Engineer: The target is a bacterial pyridoxamine 5'-phosphate oxidase family protein.

Target sequence: MLSEAVKNLLNEQLWYIATFSDEPNAVPVGFKMVSDDEKLIVGDVFMETTAKNIQATGKAAVSVCNPATSEGYQIKGSAEYLSEGPVVDMLKKVAAEKFGGALAAKGAVVITPEKVIVTTPGPDNKKEL

Starting antibody Fv, with heavy (HC) and light (LC) chains each numbered sequentially: VH: QVQLQESGPGLVAPSQSLSITCTVSGFSLTHNNVNWVRQPPGKGLEWLGMIRLGGETDYNSALKSRLSISKDNSKSQVFLKMNSLHTDDTARYYCARSSFYLMDYWGQGTTVTVSS VL: DIVLTQSPASLSASVGETVTITCRASGNVGYMLAWYQQKQGKSPQLLVYYTDNLADGVPSRFSGSGSGTQYSLKINSLQPDDFGSYYCQHSKTPPLTFGGGTKLEIK

Analyst: Every structure and binding outcome here is a computed prediction, not a measurement.

Engineer: What does LC G30Q do in CDR-L1?

Analyst: Predicted affinity falls, so the starting design remains the template. Glutamine rests against target Glu97, which glycine only grazes, but neighbouring LC Tyr31 loses target Ala96, perhaps because the loop adjusts.

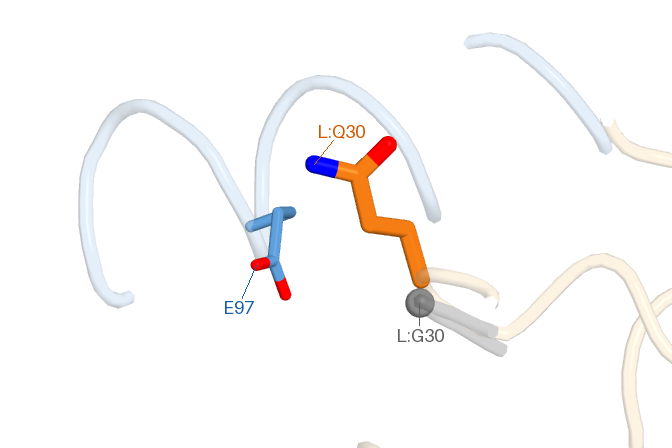
LC G30Q beside target Glu97, with the old side chain gray, the new one orange and target residues blue. These views use one predicted model apiece and draw its polar contacts as dashes; the discussion ignores those that don't recur across predictions.

Engineer: How about HC N33L, L53I and S99A, spread across the heavy-chain CDRs?

Analyst: This mutant is a better predicted binder and becomes the template. HC Leu33 trades asparagine's hydrogen bonds to target Asp36 for packing, HC Ile53 keeps leucine's contacts with target Asp37 and Glu38, and HC Ala99 stays marginal. This acidic loop seems to accept nonpolar neighbours, though no single replacement can take the credit.

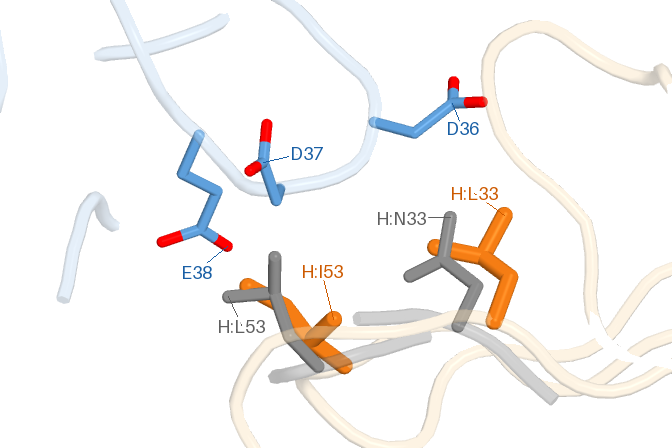
HC L53I and N33L with target Asp36, Asp37 and Glu38.

Engineer: And LC G30Y with the framework replacement LC Y49L?

Analyst: The predicted effect is strongly negative, and no reliable binding arrangement emerges. In the template, LC Tyr49 lies against target Pro86 and Asp89 and hydrogen-bonds to the aspartate. Leucine's side chain cannot make that bond, but bulk at LC position 30 could also contribute.

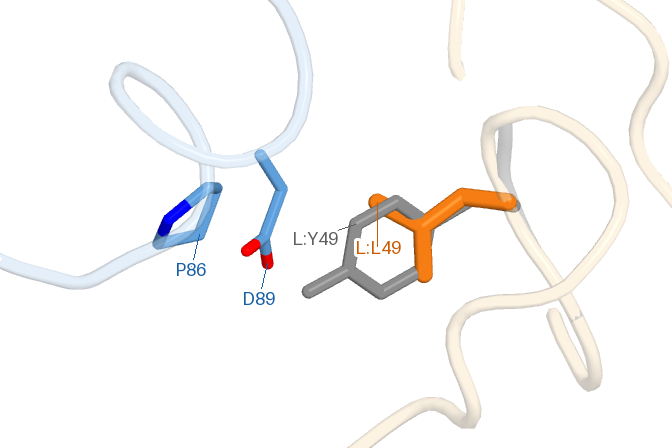
LC Y49L overlaid on the earlier pose, with target Pro86 and Asp89.

Engineer: What happens with LC M32K in CDR-L1?

Analyst: Predicted affinity falls sharply. Methionine brushes target Met90, Lys93 and Val94, whereas lysine finds no stable partner, and LC Asn28 loses its hydrogen bond to target Glu97. A charge here may unsettle the loop.

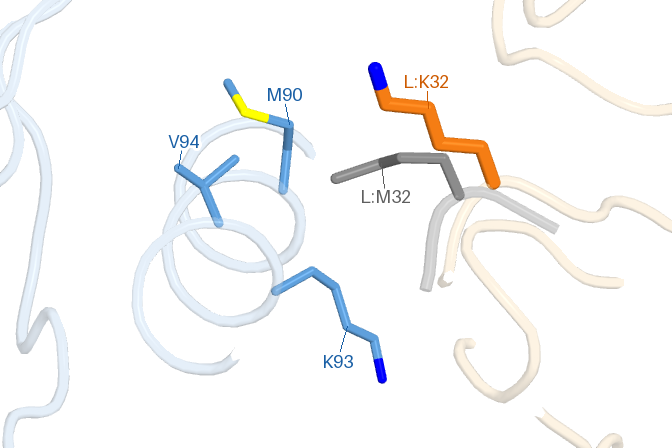
LC M32K near target Met90, Lys93 and Val94.

Engineer: Suppose we combine HC E56D, LC Y31H and LC N53Q?

Analyst: That is a much poorer predicted binder, with an uncertain placement. HC position 56 stays acidic, having been near target Glu4, while LC Asn53, which contacts target Asp89, becomes longer. Histidine may cover target Lys93, Ala96 and Glu97 less well than LC Tyr31, but the effects cannot be separated.

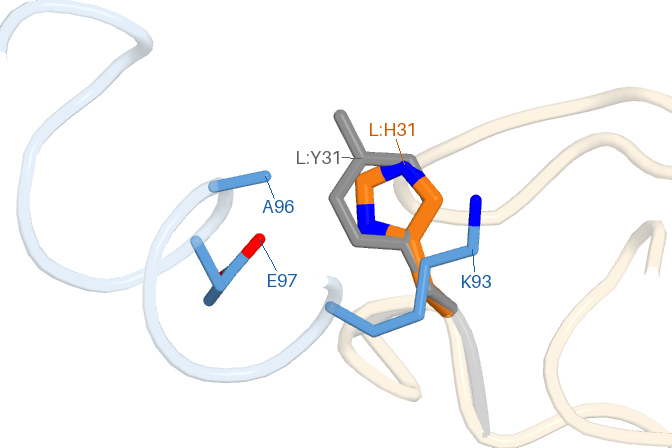
LC Y31H superimposed on the earlier pose, with target Lys93, Ala96 and Glu97.

Engineer: What about HC F100R in CDR-H3?

Analyst: Predicted affinity rises, and the replacement joins the template. Arginine keeps the backbone hydrogen bond to target Asp36 and the packing against target Val87 and Met90, but gives up target Ser35 and Ile41. Those contacts don't explain the gain, although the nearby acidic loop may favor positive charge.

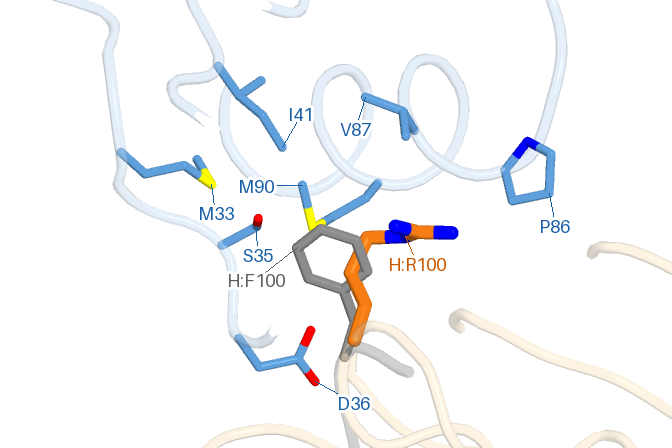
HC F100R among target Met33, Ser35, Asp36, Ile41, Pro86, Val87 and Met90.

Engineer: And HC S98Q, in the same loop?

Analyst: The predicted effect is positive, so this is the new template. Serine has no lasting target contact, while the longer glutamine hydrogen-bonds to target Asp36. The binder shifts: HC Arg100 leaves target Met90 and forms a salt bridge with target Asp37, and HC Tyr101 gains a hydrogen bond to the backbone of target Asp36. These gains apparently outweigh lost light-chain contacts, including LC Asn28's bond to target Glu97.

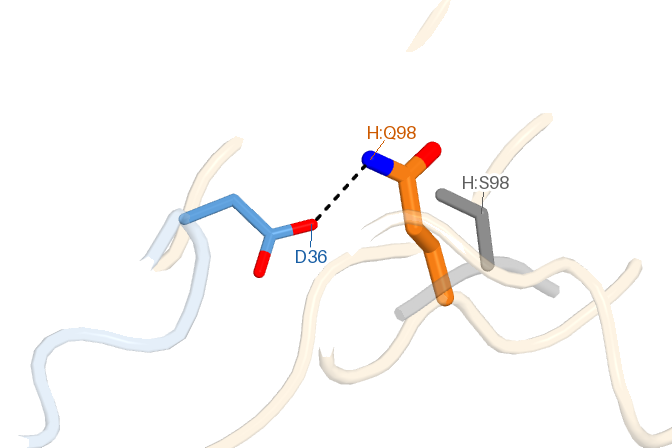
HC S98Q with target Asp36.

Engineer: How does LC N53Y fare in CDR-L2?

Analyst: It is a far poorer predicted binder. Tyrosine keeps asparagine's contact with target Asp89 and adds target Lys93, but LC Tyr50 loses that lysine, and LC Tyr31 loses target Met90 and its backbone bond to target Glu97. The larger side chain may disturb its neighbours' fit.

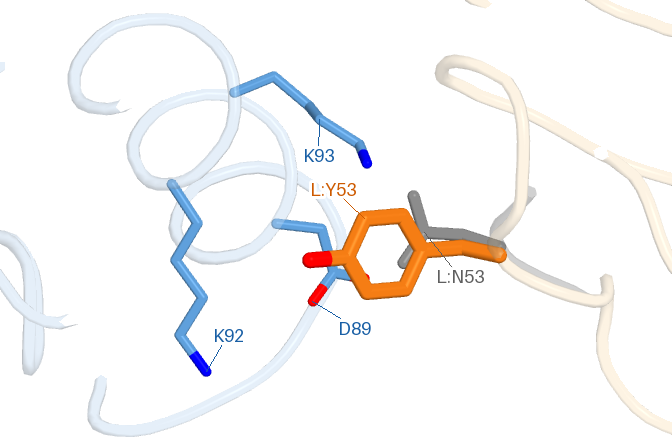
LC N53Y with target Asp89, Lys92 and Lys93.

Engineer: What of HC L33F, HC Y101S and LC G30N together?

Analyst: Predicted affinity drops steeply, leaving no dependable model of the complex. HC Tyr101 normally lies against target Ser35, Asp36 and Met90, a surface too broad for serine to cover. That is a plausible cause, as is extra bulk where HC Leu33 meets target Asp36 and Asp37, or the loss of the flexible LC glycine.

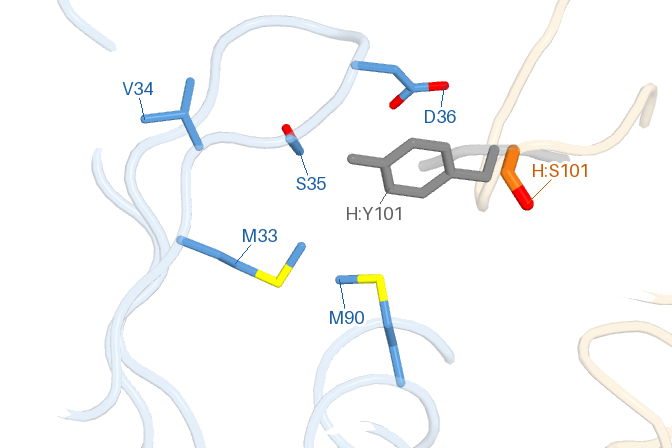
HC Y101S laid over the earlier pose, with target Met33, Val34, Ser35, Asp36 and Met90.

Engineer: And HC R100K with LC Y50F and LC D52E?

Analyst: The predicted effect is strongly negative, although each replacement is conservative. HC Lys100 makes backbone hydrogen bonds but lacks arginine's salt bridge to target Asp37. Without the hydroxyl, LC Phe50 retains target Pro86 and Met90 but loses target Asp89 and Lys93. LC Glu52 preserves the salt bridge to that lysine, so the other changes look more suspect.

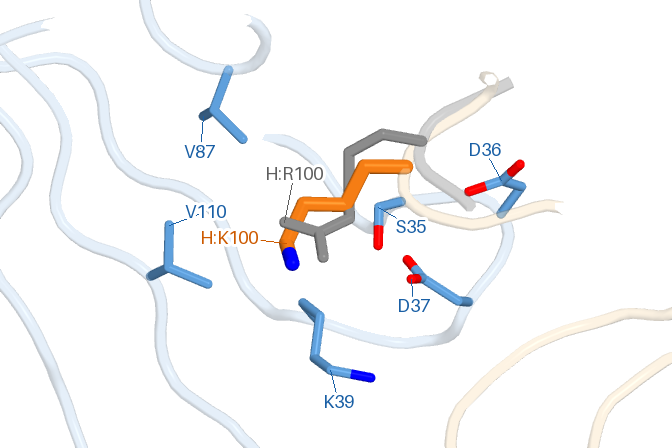
HC R100K with target Ser35, Asp36, Asp37, Lys39, Val87 and Val110.

Engineer: What if CDR-H3 takes HC Q98K, R100E and Y101N?

Analyst: Predicted affinity falls a long way. HC Lys98 forms a salt bridge with target Asp36, but HC Glu100 loses the bonds to target Asp36 and Asp37, and HC Asn101 keeps only a faint contact in place of tyrosine's packing and hydrogen bonds. The new charge pair seems unable to compensate.

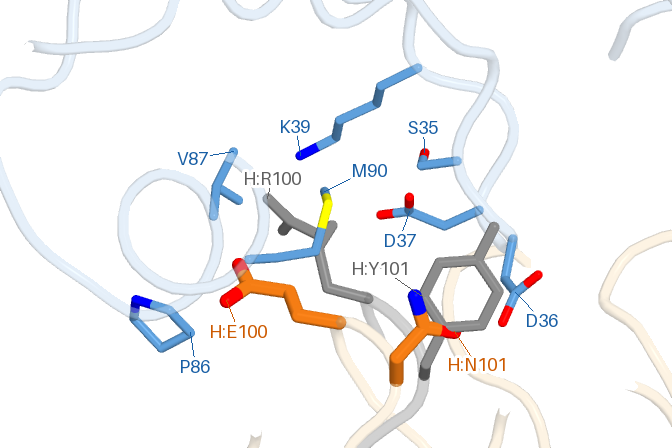
HC R100E and Y101N with target Ser35, Asp36, Asp37, Lys39, Pro86, Val87 and Met90.

Engineer: How about HC N32F, Q98K and Y101D?

Analyst: This mutant is a much poorer predicted binder, and its position on the target is unresolved. Aspartate removes the HC Tyr101 ring and would put negative charge near target Asp36. The changes to HC Gln98, which bonds to that residue, and HC Asn32, which skims target Asp37, may also matter.

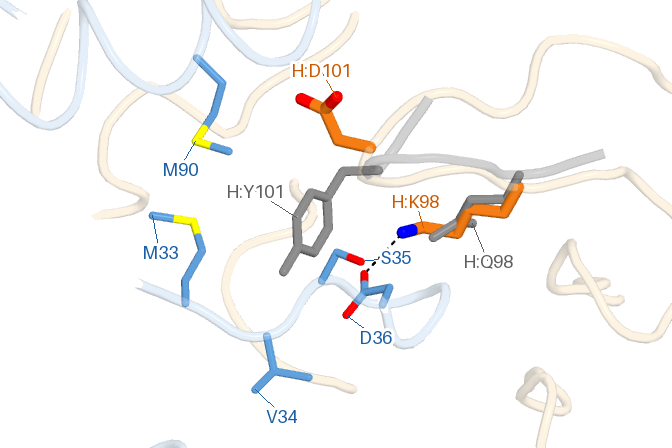
HC Y101D and Q98K placed on the earlier pose, with target Met33, Val34, Ser35, Asp36 and Met90.

Engineer: What does LC M32K do on the current template?

Analyst: Again the predicted effect is strongly negative. Methionine now has no consistent target contact, and lysine gains a salt bridge to target Asp36, so the contacts don't account for the loss. Both results would fit methionine supporting the binder's own loop structure.

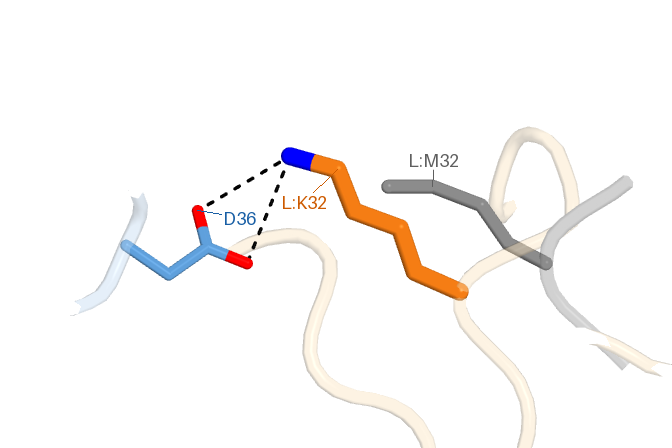
LC M32K with target Asp36.

Engineer: And LC T51V in CDR-L2?

Analyst: Predicted affinity is essentially unchanged, and the template keeps threonine. The side chains are similar in shape, and neither engages the target.

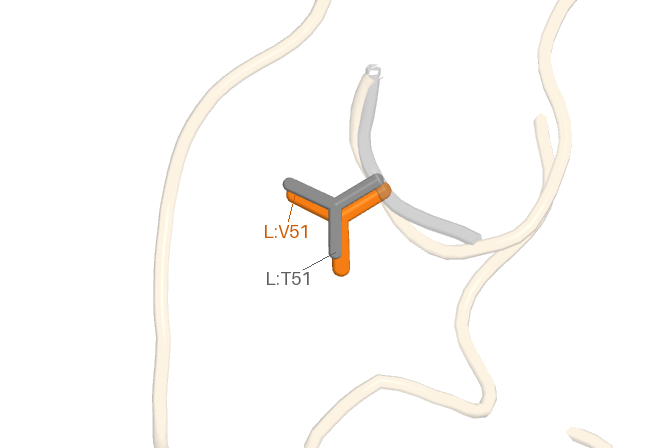
LC T51V, with no target residue close enough to show.

Engineer: What about LC N53K?

Analyst: Predicted affinity falls markedly. Lysine touches target Asp89, as asparagine does, without forming a salt bridge. The contacts give no clear cause, but alongside the tyrosine result, this suggests a compact side chain fits best.

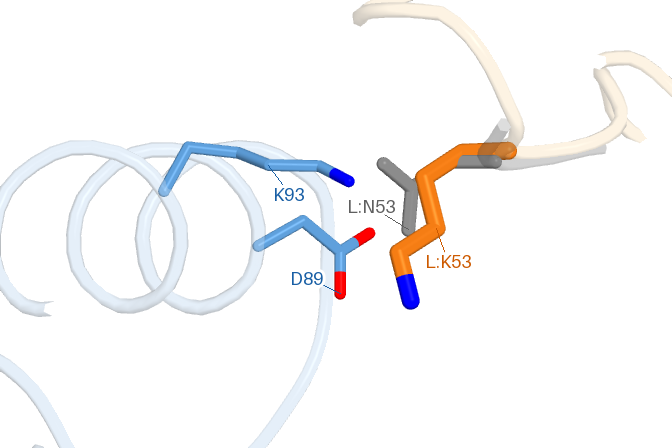
LC N53K with target Asp89 and Lys93.

Engineer: And HC R100F with HC L102I?

Analyst: The predicted effect is positive, and both are carried forward. HC Phe100 gives up the salt bridge to target Asp37 but nestles against target Ser35, Lys39, Ile41 and Val87, keeping the backbone bond to target Asp36. HC Ile102 sits against target Pro86, which leucine hardly reaches, and LC Asn53 gains a hydrogen bond to target Lys93. Since arginine earlier beat phenylalanine, the gain may come from isoleucine or depend on the pose adopted with HC Gln98.

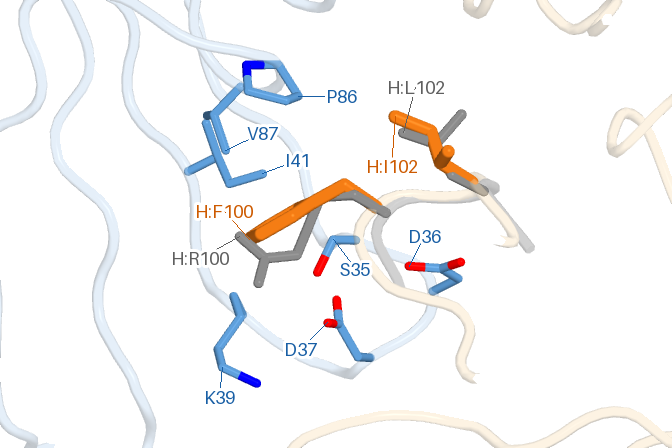
HC R100F and L102I with target Ser35, Asp36, Asp37, Lys39, Ile41, Pro86 and Val87.

Engineer: Which design is best overall?

Analyst: That last mutant, a far better predicted binder than the start, with a confidently modelled interface. It carries HC N33L, L53I, S98Q, S99A and L102I, and the original light chain.

Its sequence is: VH: QVQLQESGPGLVAPSQSLSITCTVSGFSLTHNLVNWVRQPPGKGLEWLGMIRIGGETDYNSALKSRLSISKDNSKSQVFLKMNSLHTDDTARYYCARQAFYIMDYWGQGTTVTVSS VL: DIVLTQSPASLSASVGETVTITCRASGNVGYMLAWYQQKQGKSPQLLVYYTDNLADGVPSRFSGSGSGTQYSLKINSLQPDDFGSYYCQHSKTPPLTFGGGTKLEIK

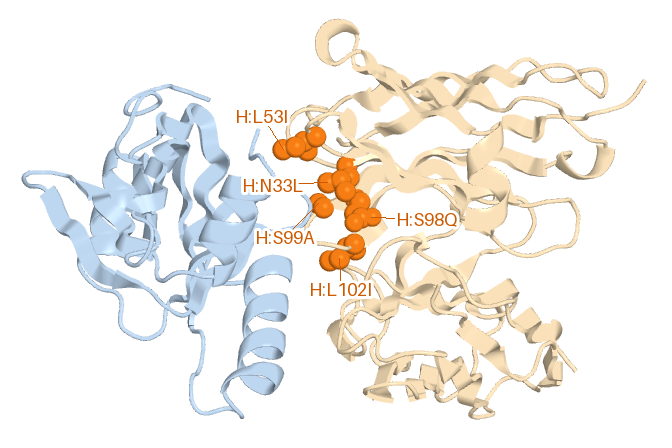
The final complex, with the target pale blue, the binder pale orange and side chains that differ from the start as orange spheres.

Engineer: So what does this target want from a binder?

Analyst: Around the target's Asp36–Asp37 loop, the predictions favor hydrogen bonds from HC Gln98, HC Tyr101 and the backbone of HC position 100, flanked by aliphatic HC Leu33 and Ile53. HC position 100 suits phenylalanine or arginine, depending on context, and HC Ile102 supplies nonpolar contact with target Pro86.

Along the target helix from Pro86 to Glu97, they favor tyrosines at LC positions 31, 49 and 50, an acid at LC position 52 for target Lys93, and compact, polar LC Asn53.

They argue against lysine at LC position 32 and larger residues at LC positions 30 and 53. Replacing the interface tyrosines also looks risky, though that evidence comes only from combined replacements.